The target was a KTSC domain-containing protein, or possibly one domain of it: MRPREEFFSREDRYSLGFDDESGRYVVSSPVSTGVVDYEEYFELTASQYAQMLADPATAVTFIEECRRREHDDLLMQQPGWNRGTPV

The starting binder was a 122-residue nanobody: DVQLVESGGGLVQPGGSLRLSCAASGRTSDTILEGWFRQAPGKEREFIGAILVRVGVPYYALSEKGRFTISRDNSKNTLYLQMNSLRPEDTAVYYCAAKGRGSSYGGYFSYWGQGTLVTVSS

Folding the sequences together gives this model.
């Protein structure tokens, strides 16, 4: 999965993007196993994506919920046994 | 690099309707989000809502969307705000704004129009 990044927050370490292959909007943030660093991608509705672009505070709230694993049903790629932790 | 020009404001009676336009020119292909704001006298600027330019899907902030509808004609690079059932409290200067791709170092919306005045009065 290689979404086109449309917005990146350096301070809060998340990206908003669009995945042409699936036609879906995503928010992502980095995780690490200690050995491998990668991105976890969560699906957004178009309305949520517009909201997060317009108001970054709503994106920060949502991504922090994701970091607490409160939105795992929205993960676009299910984690394996060795899931990274937020970095 | 993007210029925005609002039009369509004016005086309208309570209960009336008005459609505002925002014509975009310049490097519009880099714009990902366009939105409407308003500022009534003595009040802070209020976010009305925005639209994803690519697909035309709107997001509305705190207001009831039943009276206001945001749309866009991509062939004309023009954003619209349809306002129905207008009330005196809708009196404000209405601004369109646009956001390009990039990081959060700058403001959320980088390009702004000059505004168009809407007065709702009998």
């Amino acid at each position: 999965m290689r979404p086109r990044e449309e917005f990146f927050s350096r301070e809060d370490r998340y990206s908003l993007g669009f995945d042409d292959e699936s036609g879906r909007y995503v928010v992502s943030s980095p995780v690490s196993t200690g050995v491998v660093d990668y991105e976890e991608y969560f699906e957004l509705t178009a309305s949520q994506y517009a909201q997060m672009l317009a108001d970054p505070a709503t994106a920060v709230t949502f991504i922090e919920e994701c970091r607490r694993r409160e939105h795992d049903d929205l993960l676009m790629q299910q984690p394996g046994w060795n899931r990274g932790t937020p970095v | 690099d993007v210029q925005l020009v609002e039009s369509g404001g004016g005086l309208v009676q309570p209960g009336g309707s008005l459609r505002l336009s925002c014509a975009a020119s310049g490097r519009t292909s880099d714009t990902i989000l366009e939105g409407w704001f308003r500022q009534a006298p003595g009040k802070e600027r209020e976010f009305i809502g925005a639209i994803l330019v690519r697909v035309g899907v709107p997001y509305y902030a705190l207001s009831e969307k039943g009276r206001f509808t945001i749309s866009r004609d991509n062939s004309k690079n023009t954003l619209y705000l349809q306002m129905n059932s207008l009330r005196p409290e809708d009196t404000a200067v209405y601004y369109c704004a646009a956001k390009g791709r990039g990081s959060s170092y700058g403001g959320y919306f980088s390009y702004w129009g000059q505004g168009t005045l809407v007065t709702v009065s009998s």

The site had two parts. The target's helical stretch from Ala46 to Pro56 offered a largely nonpolar face, while its neighbouring strands carried Arg4 to Phe8, Phe18 and Tyr25. The nanobody's CDR1 and CDR2 loops lay mostly against the helical part, and CDR3 ran alongside the strand bearing target Glu6. Numbering is sequential along each chain and follows no antibody scheme. Nothing was measured: all structures and outcomes were computed predictions.

The first mutant changed Val57 to Ser in CDR2, with Lys99 to Leu and Ser110 to Asp in CDR3, and computed binding went down. Serine only grazed target Ala46, where valine had packed, and Leu99 kept target Leu53 but lost target Phe7. Position 110 stayed off the interface. Binder Gly102 and Ser104 also lost their backbone hydrogen bonds to target Phe8, suggesting a looser CDR3. The starting design remained the current lead.

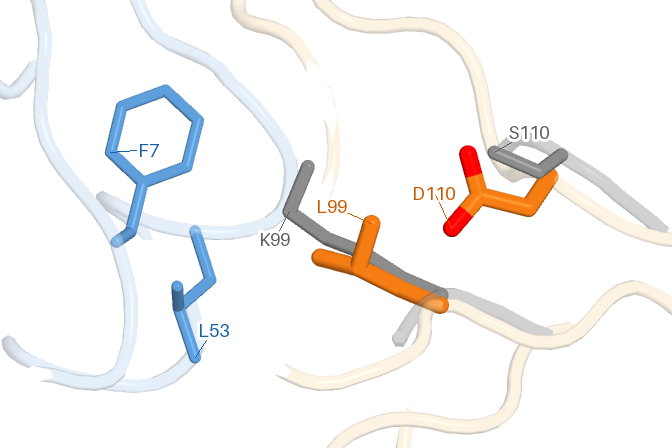
Lys99 to Leu and Ser110 to Asp are shown with target Phe7 and Leu53, with old side chains gray, new ones orange and target residues blue. The close-ups each come from a single predicted structure, whose polar contacts are dashed; the text goes by what most predictions agree on, which may be fewer bonds.

Computed binding fell sharply with Ile32 to Trp in CDR1, Arg54 to Leu in CDR2 and Lys99 to Val. The mutant could not be placed reliably on the target. Ile32 had rested against target Glu6 and Leu53, where an indole may have been too large. Replacing Arg54, which had leaned on target Phe18, removed a positive charge near target Arg4, but any relief was evidently outweighed.

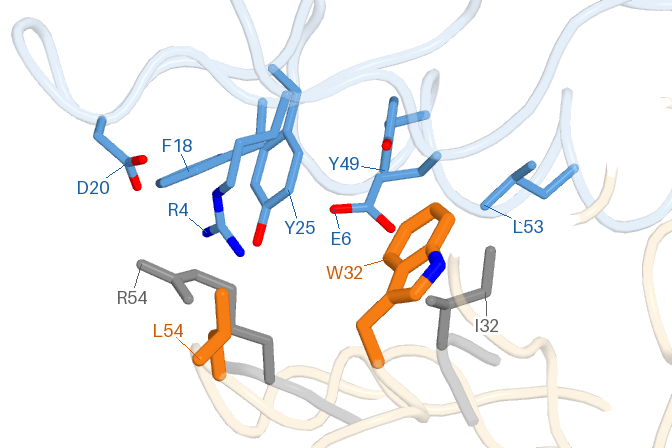
Ile32 to Trp and Arg54 to Leu appear with target residues including Arg4, Glu6, Phe18 and Leu53.

Val55 to Thr in CDR2, together with Gly102 to Asn and Tyr108 to Gly in CDR3, left computed binding about level. Valine had only brushed target Tyr25, whereas threonine packed and hydrogen-bonded there. Asn102 kept the backbone bond to target Glu6, but both it and binder Ser104 lost theirs to target Phe8. Gains and losses may have cancelled, and the mutant was set aside.

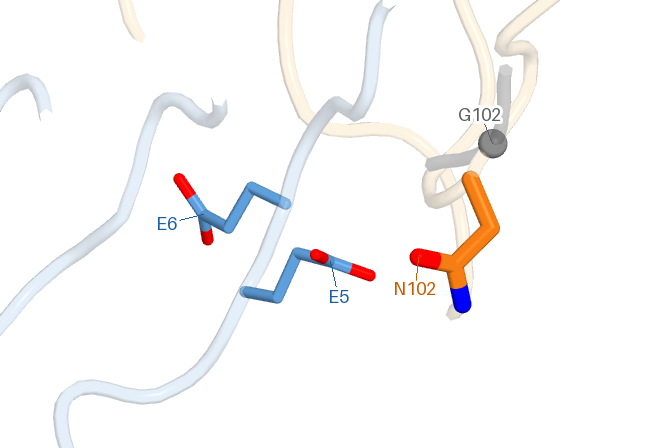
Gly102 to Asn is drawn beside target Glu5 and Glu6.

Combining Leu33 to Met in CDR1, Leu52 to Tyr in CDR2, Ser104 to Gly and Tyr108 to Phe sent computed binding far down, leaving no trustworthy complex. Leu52 had nestled among target Tyr25, Ala46, Tyr49 and Ala50, and Leu33 had covered target Ala50, Leu53 and Ala54. A bulky, polar-tipped tyrosine plausibly crowded this patch, although the four replacements could not be separated.

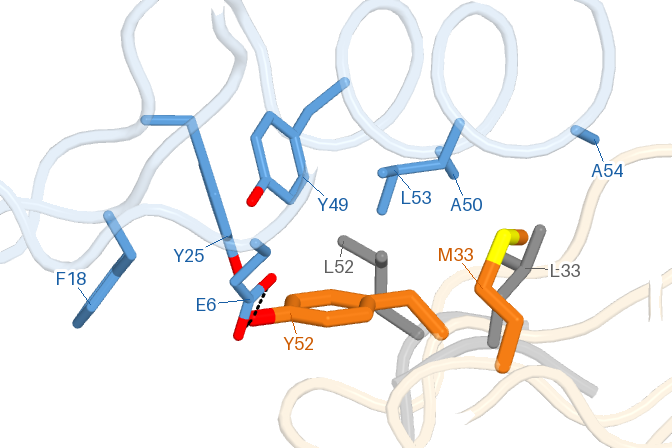
Leu52 to Tyr and Leu33 to Met are shown with target residues including Tyr25, Tyr49, Ala50 and Leu53.

Leu52 to Ile, with Tyr108 to Phe and Phe109 to Tyr in CDR3, also lowered computed binding steeply. The binding mode became uncertain. Neither aromatic residue had touched the target steadily, so I suspected that isoleucine's earlier branching fitted the leucine's niche poorly, though a change in CDR3 shape was also possible.

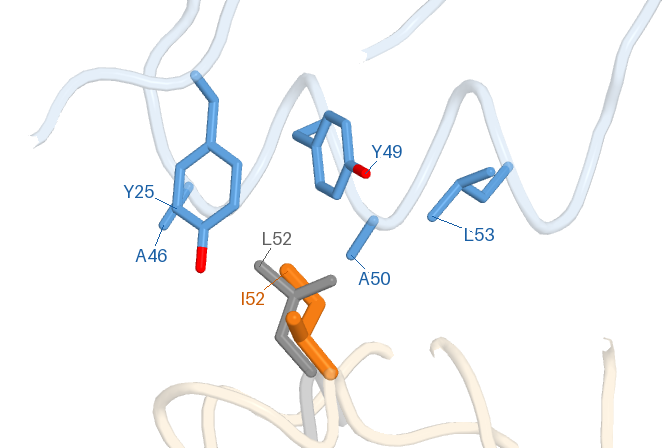
Leu52 to Ile is seen among target Tyr25, Ala46, Tyr49, Ala50 and Leu53.

The next mutant carried Pro58 to Ile and Tyr59 to Arg in CDR2, plus Ser104 to Ile and Tyr108 to Ile, and computed binding plunged. No dependable arrangement emerged. Tyr59 had laid its ring against target Gln51, a surface that flexible, charged arginine might not reproduce. Pro58 had hardly reached target Ser47, but its rigidity may have supported the loop.

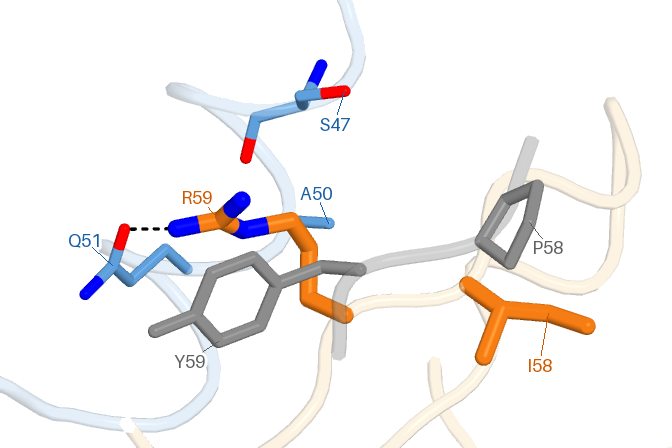
Tyr59 to Arg and Pro58 to Ile appear with target Ser47, Ala50 and Gln51.

With Ile32 to Val, Pro58 to Leu and Tyr59 to Arg, computed binding again went far down, and the placement was unreliable. Valine offered less nonpolar surface for target Leu53. This mutant shared the lost proline and the new arginine with the previous one, casting suspicion on that pair without distinguishing between them.

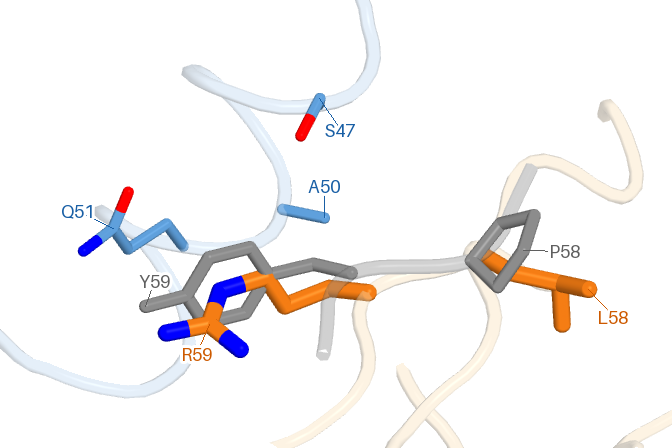
Tyr59 to Arg and Pro58 to Leu are drawn with target Ser47, Ala50 and Gln51.

Val55 to Asp with Tyr108 to Leu raised computed binding, and this mutant became the current lead. In place of valine's glancing contact, aspartate packed against target Tyr25 and hydrogen-bonded to it, a carboxylate being a good acceptor for a phenolic hydroxyl. Position 108 made no lasting contact before or after. The new bond was therefore the likeliest cause, though threonine had also bonded there without a net gain, and Leu108 might have helped indirectly.

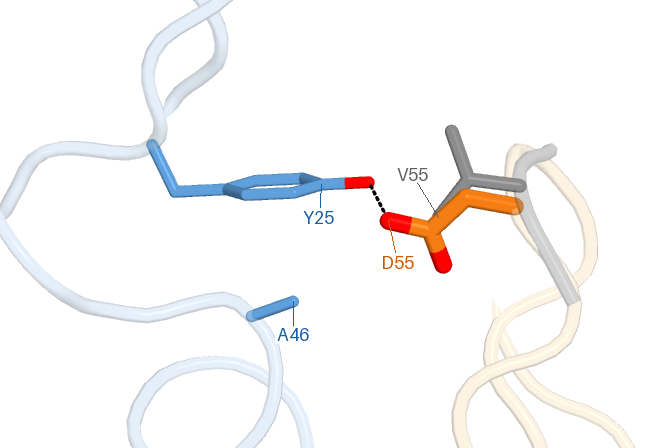
Val55 to Asp is shown beside target Tyr25 and Ala46.

On that background, Leu33 to Trp and, in CDR3, Gly100 to Arg drove computed binding down heavily. The complex was no longer well defined. Leu33 had sat against target Leu53 and Ala54, probably with little room for tryptophan. Gly100 had no stable contact, but a long side chain there could have disturbed the loop.

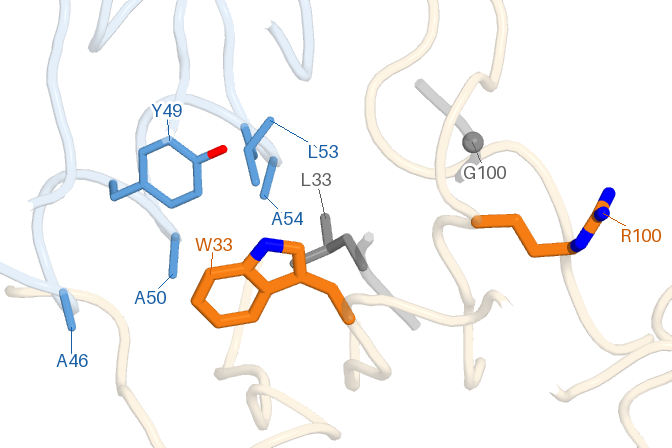
Leu33 to Trp and Gly100 to Arg appear with target residues including Ala50, Leu53 and Ala54.

Leu52 to Trp with Gly102 to Leu produced another large drop in computed binding, with no convincing docking. Gly102 had paired with the target backbone at Glu6 and Phe8, but that position had already accepted asparagine. Overfilling the space between binder position 52 and the target helix seemed the better explanation.

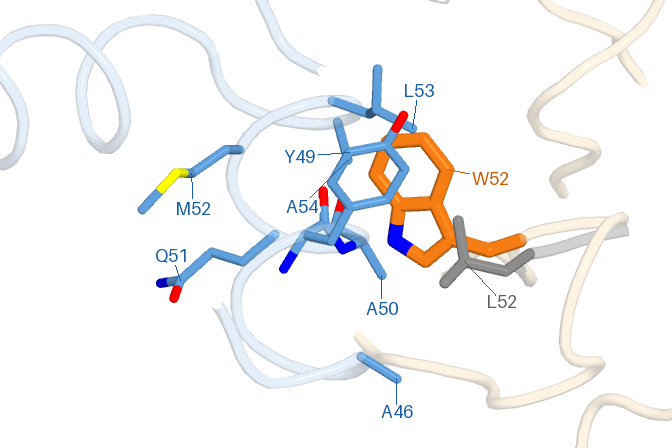
Leu52 to Trp is laid onto the earlier design's pose, with target residues including Ala46, Tyr49 and Ala50.

When Ile32 to Tyr, Leu33 to Tyr and Leu52 to Phe came together, computed binding fell a long way, and the nanobody found no settled position. All three original side chains had packed against the target helix. Rigid rings presumably followed that surface less well than compact aliphatic groups.

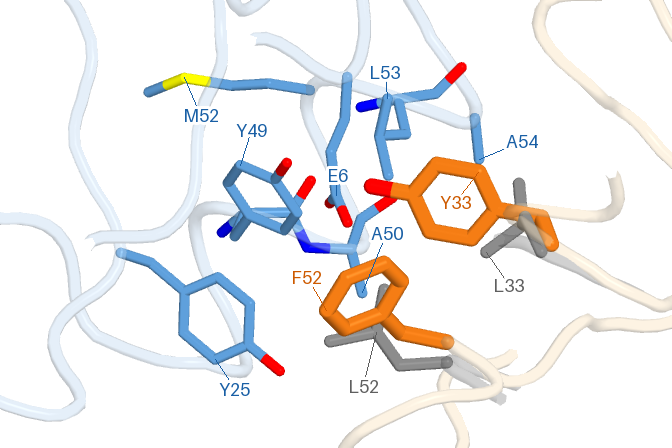
Leu52 to Phe and Leu33 to Tyr are superimposed on the earlier design's pose, with target residues including Tyr25, Tyr49 and Leu53.

Leu33 to Thr and Tyr59 to Leu took computed binding far down as well. Here the new contacts could be read: the smaller, polar Thr33 lost target Ala54 and scarcely reached target Leu53. Leu59 still packed against target Gln51 and added target Ala50, while binder Leu108 picked up target Ala54. Those additions apparently could not make up for the loss of the leucine at 33, the ring at 59, or both.

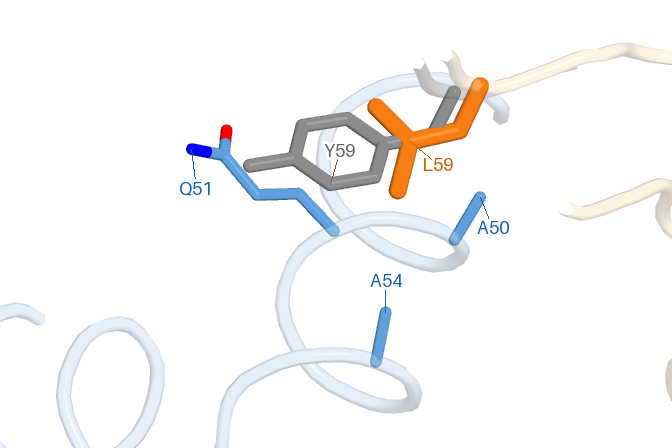
Tyr59 to Leu is seen with target Ala50, Gln51 and Ala54.

Gly102 to Asn with its neighbour Ser103 to Ala left computed binding essentially unchanged, so the current lead stood. Position 102 lost its backbone bonds to target Glu6 and Phe8, and position 103 drew back from target Phe8. Meanwhile binder Arg54, Val57 and Tyr59 gained packing against target Tyr25, Ser47 and Ala50 respectively, which may have compensated.

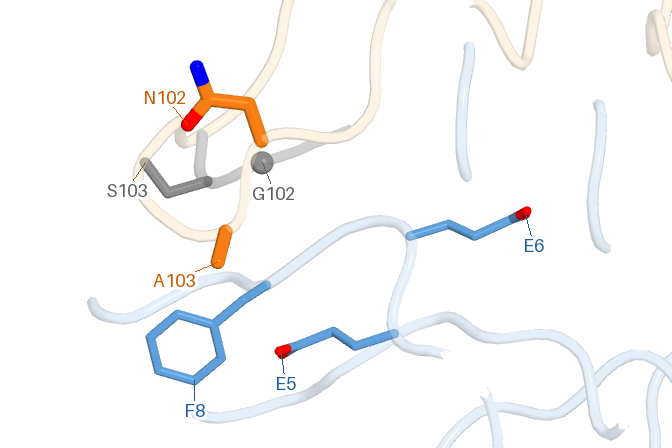
Gly102 to Asn and Ser103 to Ala are drawn with target Glu5, Glu6 and Phe8.

Another mutant joined Thr31 to Val in CDR1 and Val57 to Ser with Gly102 to Phe and Gly106 to Leu in CDR3. Computed binding went up, and all four passed into the current lead. Phe102 kept the backbone bond to target Glu6 but not to target Phe8, Ser57 only skimmed the helix, and positions 31 and 106 had no steady contact. Binder Arg54 and Tyr59 gained packing against target Tyr25 and Ala50, but they had done so in the preceding mutant too, so the contacts did not really explain the rise.

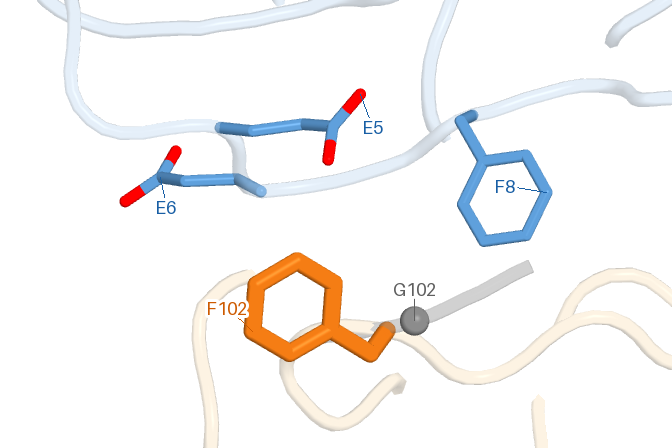
Gly102 to Phe appears beside target Glu5, Glu6 and Phe8.

Gly100 to Lys, Phe102 to Asn and Leu108 to Arg pushed computed binding up again and were carried forward. Asn102 retained the backbone bond to target Glu6 and added a hydrogen bond to the backbone of target Phe8, although binder Tyr59 let go of target Ala50. An amide suits an exposed strand edge, yet asparagine had appeared here earlier without a net gain, so context probably mattered. Lys100 and Arg108 made no persistent contact, though their charge might have complemented this acidic target from a distance.

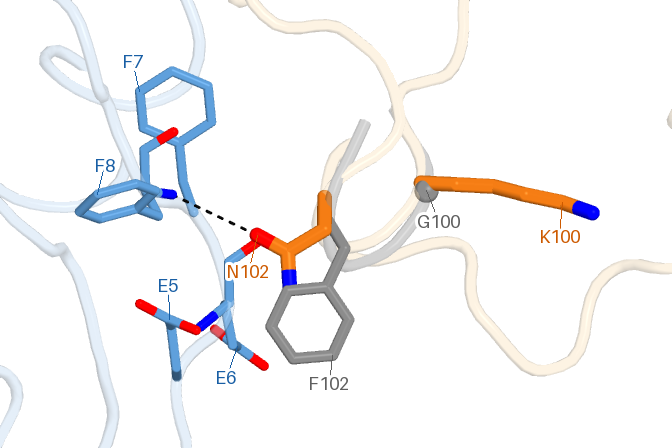
Phe102 to Asn and Gly100 to Lys are shown with target Glu5, Glu6, Phe7 and Phe8.

Ser57 to Asp and Ser104 to Ile brought computed binding down and were not kept. Asp57 remained peripheral, just reaching target Ala46 and Ser47, while Ile104 lost serine's faint contact with target Phe7. Such small changes explained little, though added negative charge may have been unwelcome.

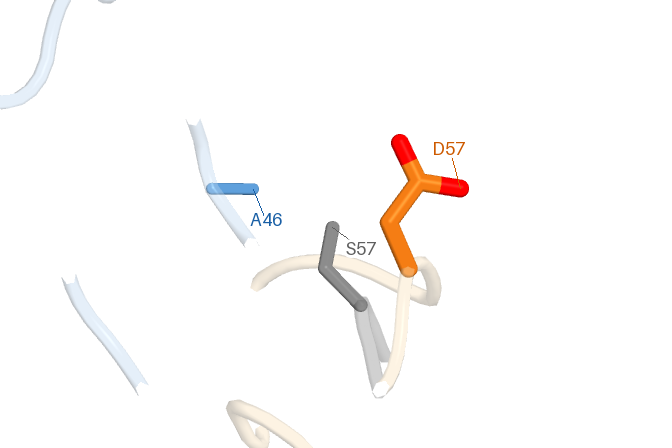
Ser57 to Asp is drawn next to target Ala46.

After Asp55 to Leu, Tyr59 to Ile and Lys99 to Arg, computed binding dropped far below that of the current lead, and no reliable complex was obtained. Asp55 and Tyr59 had been hydrogen-bonding to target Tyr25 and Gln51, which aliphatic side chains cannot do. That loss was a plausible cause, though arginine may also have upset the packing of position 99 against target Leu53.

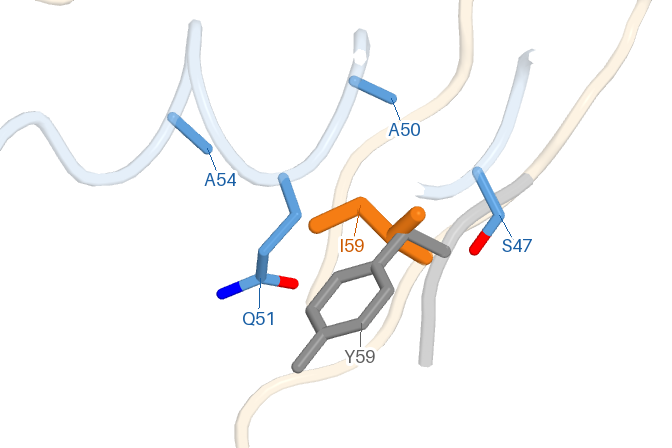
Tyr59 to Ile appears with target Ser47, Ala50, Gln51 and Ala54.

The best design overall carried Thr31 to Val, Val55 to Asp, Val57 to Ser, Gly100 to Lys, Gly102 to Asn, Gly106 to Leu and Tyr108 to Arg. Its interface was predicted with confidence, and its computed binding was far above the start's: DVQLVESGGGLVQPGGSLRLSCAASGRTSDVILEGWFRQAPGKEREFIGAILVRDGSPYYALSEKGRFTISRDNSKNTLYLQMNSLRPEDTAVYYCAAKKRNSSYLGRFSYWGQGTLVTVSS

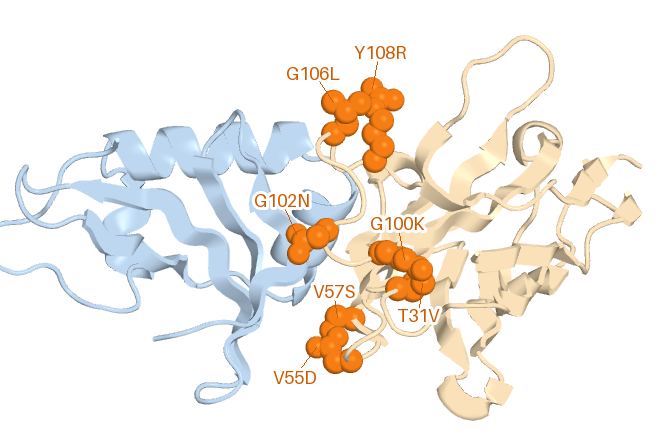
The whole final complex is shown with the target pale blue, the binder pale orange and side chains that differ from the start as orange spheres.

Because replacements always came in groups, the preferences at single positions remained inferences. Against the target helix, the predictions favored medium-sized aliphatic side chains, namely binder Ile32, Leu33 and Leu52, with framework Phe47 and CDR3 Phe109 covering target Ala54 and Lys99 lying against target Leu53. Around that core they favored residues that both packed and hydrogen-bonded: Asp55 at target Tyr25 and Tyr59 at target Gln51. Along the strand, the best model had binder Arg54 and Arg101 in salt bridges with target Glu6, and Asn102 bonded to the target backbone. Positions 102 and 108 tolerated varied side chains. The predictions argued against aromatic bulk at 32, 33 or 52, against shrinking or reshaping those residues, and against combinations that gave up Pro58, Tyr59 or Lys99.